# Designing a minibinder against a bacterial CENP-V/GFA domain protein

The target is a bacterial CENP-V/GFA domain-containing protein. The binding site spans strands and loops that mix aromatic and positively charged side chains.

Target sequence: MPKSASAGIASGQCLCGRVAFEIDVPARWAWHDHSATSRRAHGAAYATYVGSWRKRFRIVSGADAISRYEDGTAKATRSFCGSCGSPLFYERVRSPHMVNISRALFSARTGREPLYHVAIEEAPDWAYAGAPLVPLKGFPGVVWQRAQRRKRGQREGMF

Starting binder, a helical design of 84 residues: MDTPEFREAIERIRERYLELKEEYGIPQPWEEQRDNVRSALEDAESPEEAVGMLRSAGMGILLHRDPELRRKIRRAYLLYKAQQ

Here is the predicted structure of the unmutated complex.
């Protein structure tokens, strides 16, 4: 198959701009994570991540400003900007090929929409007010939101 | 470029994915997962790595539950690399 659909690049940065990074588009996975761990890591009602192959992820500048927290319970390392505190990405021992990056830090589309909600049973009762979610059969705690159909003609065919 | 054997292996993965998609209510179309499969086959350095990469992505839910899908991925890896 031809490579005519070669991935573009999506760039992101921390709040202060010291740390910049990029991925080859598209990201391979995207989700909203309602786990207590993710909520605490971000101080947020939930965290949205995109997953990229490690080989397709690069720190472009500011690597020396990255601080890391080793979460022994979750077997994960969480990287954040040591200057401004922005949570950047995390890596799990059991998923050595994937880097899970804070979606909100990208200034461009990443090529995957976060349709899944993971660990929904851990969500606080005040946190979700969106459209009804559909259970993934056989996988407790995973739900998804149906994508809405786009109306522009030039978007015909999936890209 | 793609050999008939590799194209057949991808078709076997597509068939199994569509069955699992129906069974579990998976929202992602095959084309999206096919892109992930090909990307993993390209970047992996072993059949086990290819499966591990895809377990970390959107197919991970299915690859955890379905040994048949894992076997098909490993076979596709071997055929993909053989044609490189």

At the start, binder helix 2 makes polar contacts with the target's Arg28, Lys55, Arg56 and Arg112. Helices 2 and 3 both meet target Trp53, and helix 3 also reaches target Ser95, His97 and Met98. All structures and binding effects here are computed predictions, not measurements. Each mutant is built on and compared with the working design, meaning the best one so far.

## Helices 2 and 3 and their neighbouring positions

With I26N, S56D and G58P, the complex is predicted to form more readily. Binder Asp56 trades serine's hydrogen bond to target Ser95 for bonds to the backbone and side chain of His97, a natural role for a carboxylate. Binder Pro58 rests against target Trp29, which glycine only grazed, while Asn26 makes no lasting contact. No mutation can be credited alone, and all three enter the working design.

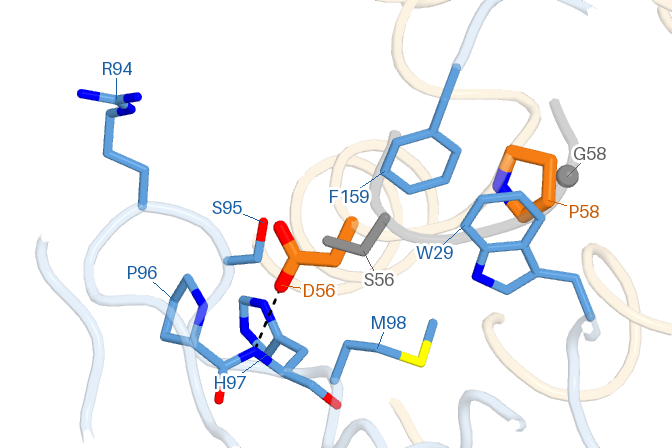
S56D and G58P near target Trp29, Ser95, His97 and Met98, with old side chains gray, new ones orange and target residues blue. Only one of the repeated predictions is pictured each time, with dashes for its possible hydrogen bonds; the discussion ignores those that don't recur across predictions.

The D35E, N36E, E45K mutant is predicted to bind far less strongly than the working design. Binder Asn36 had hydrogen-bonded to target Arg112 and to both the backbone and side chain of Arg28. Glu36 forms salt bridges with these arginines instead, Glu35 pairs with target Arg112, and Lys45 has no steady partner. The binder shifts and loses bonds to target Trp53, Lys55 and Arg56, suggesting that extra charge pairing cannot replace a good fit.

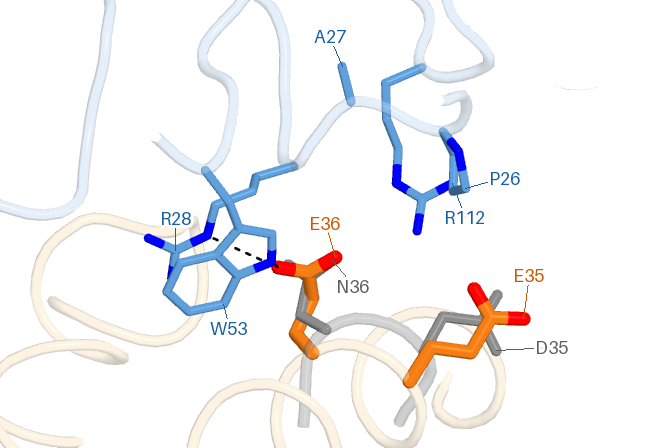
N36E and D35E beside target Arg28, Trp53 and Arg112.

Once E32K, E42A and E45A are introduced, the modelled interaction weakens. Binder Lys32 still touches target Arg112 but cannot form glutamate's salt bridge, and Ala42 gives up the bridge to target Arg56. Binder Glu45 had only brushed target Lys55, so the lost charge pairs are the likelier cause.

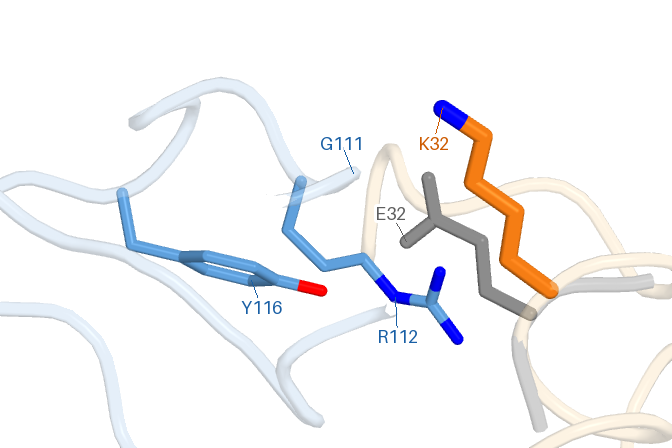
E32K beside target Gly111, Arg112 and Tyr116.

The binder is changed by M53N alone, and what follows is a large predicted impairment of binding. Binder Met53 lies against target Trp53 and His97, where its flexible, nonpolar chain suits the rings. A shorter, polar asparagine probably cannot fill that space, though the mutant cannot be placed reliably enough to read its contacts.

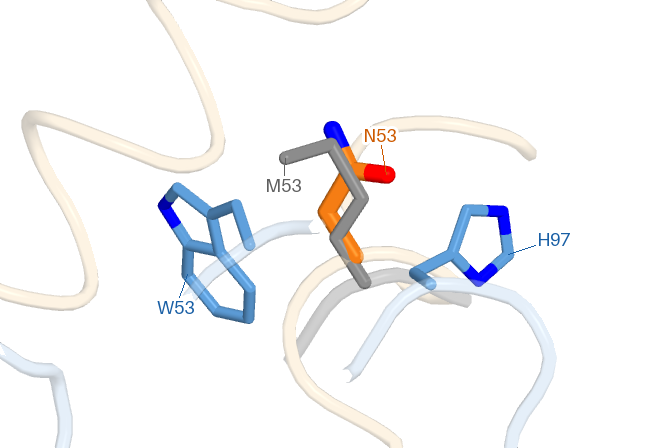
M53N laid onto the earlier design's pose, with target Trp53 and His97.

With A57F, the complex is expected to form much less readily. Binder Ala57 nestles against target Trp53, whereas Phe57 meets target Trp29, Trp31, Tyr116 and Val118 in a shifted pose. Binder Asp56 loses its hold on target His97. The ring seems too large for the original arrangement, and its new contacts do not compensate.

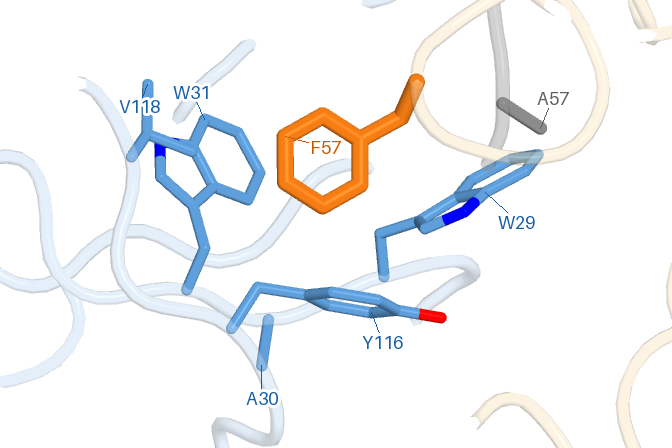
A57F among target Trp29, Trp31, Tyr116 and Val118, with the old binder laid onto the new pose.

The D56S, I61L, I73V mutant binds less strongly than the working design in the prediction. Binder Ser56 touches target Met98 but lacks aspartate's hydrogen bonds to His97. Binder positions 61 and 73 have no steady target contact before or after, which points to position 56, although effects within the binder remain possible.

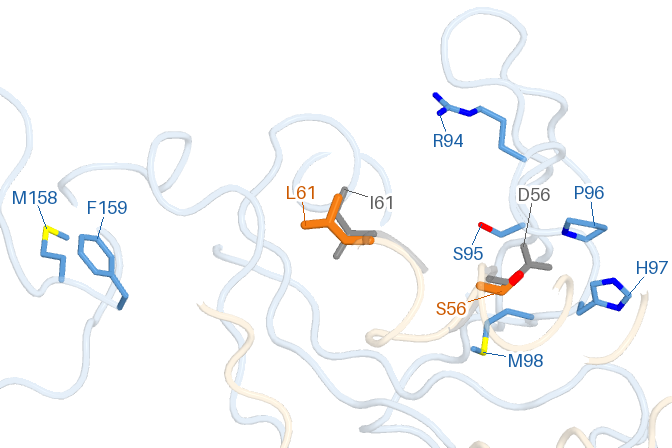
D56S and I61L with target Ser95, His97, Met98 and Phe159.

Once E32M, E49L and L54H are made, the computed interaction weakens sharply. Binder Met32 and Leu49 lose the glutamates' salt bridges to target Arg112 and Lys55, respectively. Leu49 now leans on target His97, while binder Asp56 loses that partner as the pose moves. Binder His54 still meets target Trp53, but its polar ring may suit the indole less well than leucine does.

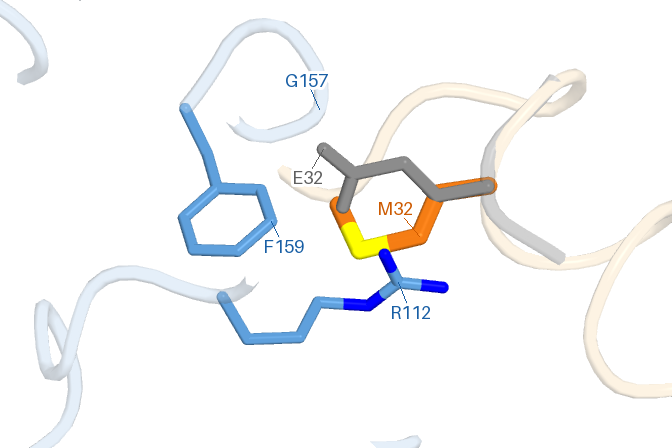
E32M near target Arg112, Gly157 and Phe159, with the old binder laid onto the new pose.

The binder takes D35Q, A40W and A57W, and predicted binding is greatly impaired. Binder Gln35 bonds to target Arg112 in place of Arg28. Binder Trp40 presses against target Trp53, but Trp57 hardly reaches that ring and Leu54 leaves it. Tryptophans replacing alanines plausibly force the accompanying shift, which also breaks binder Asn36's bond to the target Arg28 side chain.

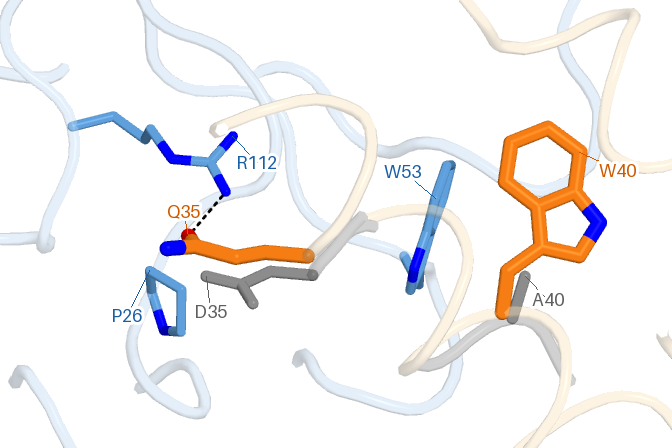
D35Q and A40W with target Pro26, Trp53 and Arg112.

## The arginine patch, helix 4 and outlying positions

With P27A, N36Y and P58M, the modelled complex forms far less readily. Binder Tyr36 keeps the bond to target Arg28's backbone but loses those to the Arg28 and Arg112 side chains. Binder Ala27 gives up proline's contact with target Tyr116, while Met58 still touches target Trp29. The binder moves, and either loss could contribute.

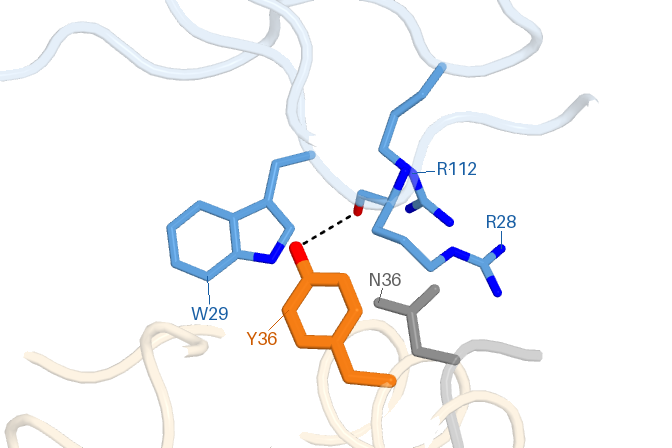
N36Y beside target Arg28, Trp29 and Arg112.

The I61G mutant is predicted to bind more strongly than the working design. Neither isoleucine nor glycine at this helix 4 position makes steady contact with the target, so the contacts do not explain the gain. Gly61 is carried forward.

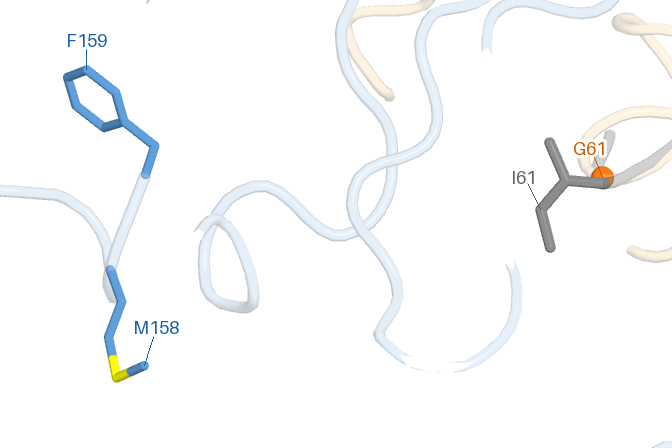
I61G with target Met158 and Phe159.

Once D56S, P67E and K72L are introduced, the predicted interaction weakens. Binder Ser56 touches target Met98 and bonds through its backbone to target Trp29, but the shifted binder loses the hydrogen bonds from positions 56 and 52 to target His97. Binder positions 67 and 72 stay off the interface, so His97 again looks like the important loss.

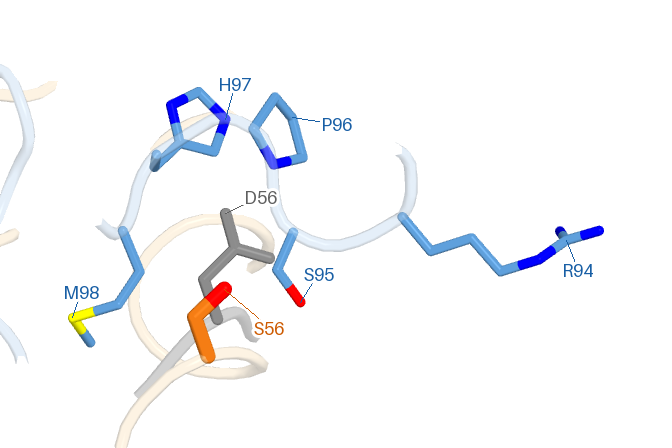
D56S beside the target stretch from Arg94 to Met98.

The binder is changed by R34E, N36Q and G52A, and a large drop in computed binding follows. Binder Gln36, just one methylene longer than asparagine, keeps the bond to target Arg28's backbone but loses those to the Arg28 and Arg112 side chains. Binder Ala52 loses glycine's backbone bond to target His97, and position 34 has no steady contact either way. Even small additions may upset the geometry here.

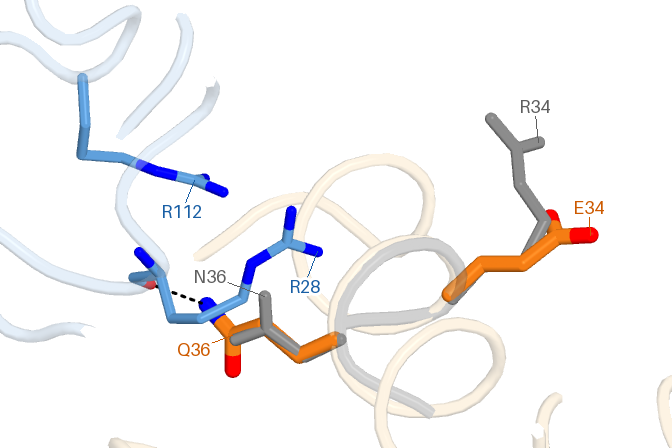
N36Q and R34E with target Arg28 and Arg112, the old binder laid onto the new pose.

With A40W alone, the complex is predicted to form much less readily. Both residues contact target Trp53, but with tryptophan the binder shifts, pulling its Ala57 off that ring and breaking the bond from its Gly52 to target His97. This isolates a mutation seen earlier in combination and suggests that position 40 has little spare room.

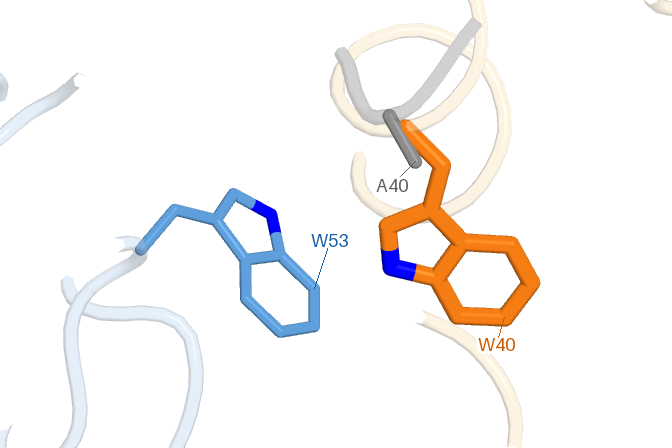
A40W against target Trp53, with the old binder laid onto the new pose.

The R34E, E48Q, D66S mutant is expected to bind less strongly than the working design. None of these positions holds a target contact before or after. The pose changes and binder Asp35 gains salt bridges to target Arg28 and Arg112, so the contacts leave the decline unexplained.

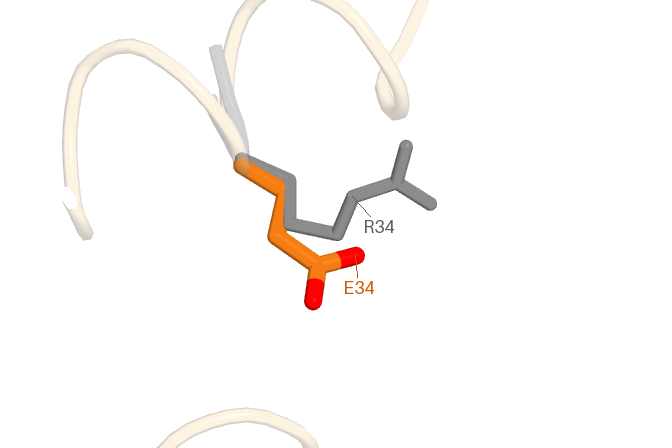
R34E, with no target residue close enough to be drawn.

## The loop before helix 2 and the helical face

Once P27W, E32Q and S39E are made, the modelled interaction weakens greatly. Binder Trp27 only skims target Tyr116, where proline sat closely, and neutral Gln32 loses the salt bridge to target Arg112. Binder Glu39 exchanges serine's hydrogen bond to target Trp53 for salt bridges with Arg28 and Arg56. New charge pairs again appear unable to cover the losses.

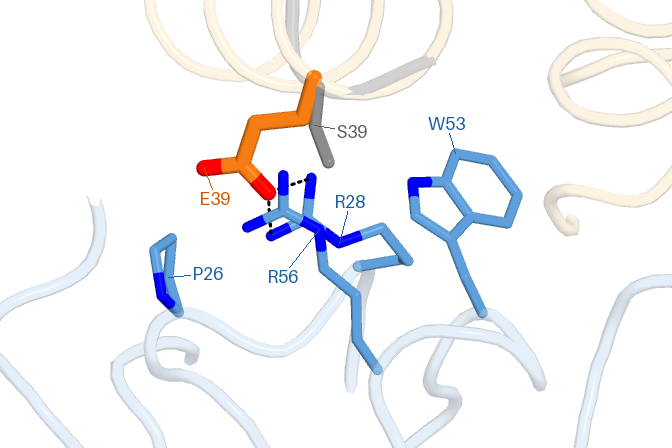
S39E among target Arg28, Trp53 and Arg56.

The binder takes Q28M, N36E and E45K, and what follows is severely impaired predicted binding. Binder Met28 gains contact with target Arg112, and Glu36 forms a salt bridge with it, but asparagine's hydrogen bonds to target Arg28 disappear as the binder moves. Unlike an amide, a carboxylate cannot donate a hydrogen bond, which may matter here. Binder Lys45 also sits near target Lys55, where repulsion is likely.

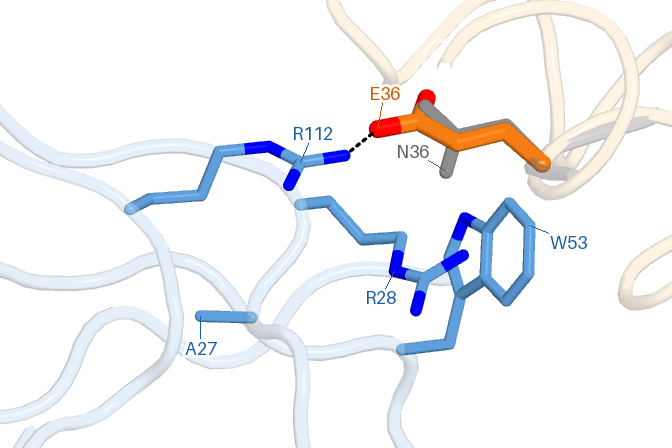
N36E near target Arg28, Trp53 and Arg112, with the old binder laid onto the new pose.

With Q33A, G61R and H64R, the complex is predicted to form more readily. Where glycine had no steady partner, binder Arg61 hydrogen-bonds to the backbone of target Gly138 and lies along Phe139, a good use of a long chain with a polar tip. In the adjusted pose, binder Pro27 gains contact with target Trp29 and Phe139, and binder Gln28 bonds to target Arg28's backbone. Binder Ala33 and Arg64 make no lasting contact, so Arg61 is the likeliest contributor, though it is not tested alone. All three are kept.

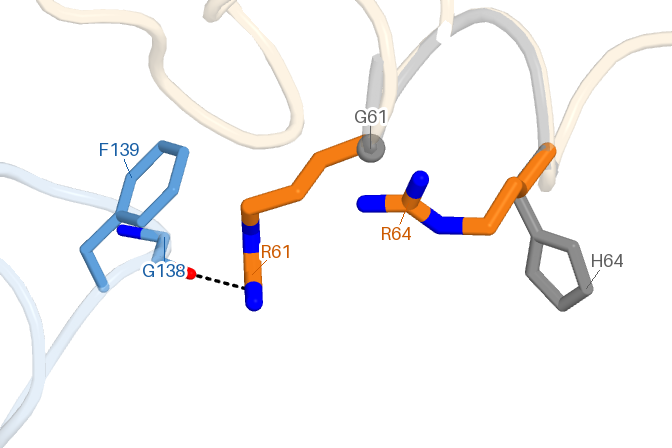
G61R and H64R near target Gly138 and Phe139, with the old binder laid onto the new pose.

## What this target wants from a binder

The best design overall carries I26N, Q33A, S56D, G58P, I61R and H64R, and its predicted binding is far better than that of the start.

Final sequence: MDTPEFREAIERIRERYLELKEEYGNPQPWEEARDNVRSALEDAESPEEAVGMLRDAPMGRLLRRDPELRRKIRRAYLLYKAQQ

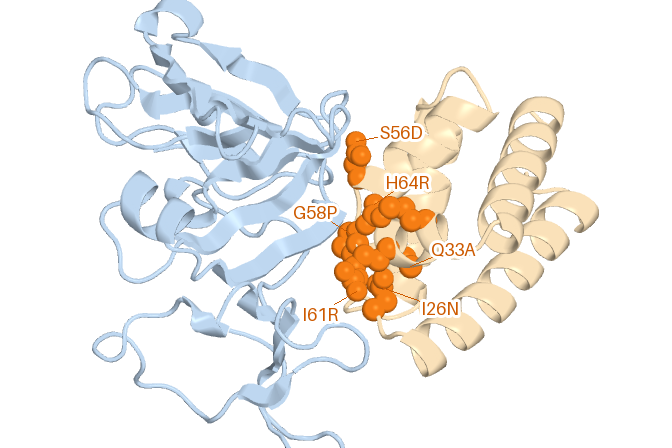
The whole final complex, with the target pale blue, the binder pale orange and side chains that differ from the start as orange spheres.

The predictions favor a close nonpolar fit around target Trp53, with methionine at binder position 53, leucine at 54 and small alanines at 40 and 57. The evidence is cleanest at 40, 53 and 57, each changed on its own. Prolines at binder positions 27 and 58 appear well suited to the target's other aromatic rings, notably Trp29 and Tyr116.

The polar preferences are inferred from combined mutations. They point to binder Asn36 for target Arg28 and Arg112, binder Ser39 for target Trp53, and binder Asp56 and Gly52 for target His97. Acidic residues at binder positions 32, 42, 43 and 49 complement the target's Arg112, Arg56 and Lys55. At binder position 61, glycine is favored over isoleucine, and arginine, introduced with Ala33 and Arg64, extends the interface to target Gly138 and Phe139.

The predictions argue against bulky rings at binder positions 40 and 57, a short polar residue at 53, replacing Asn36, and putting lysine beside the target's positive charges. They favor keeping the existing fit and hydrogen bonds over adding salt bridges or aromatic contacts at their expense.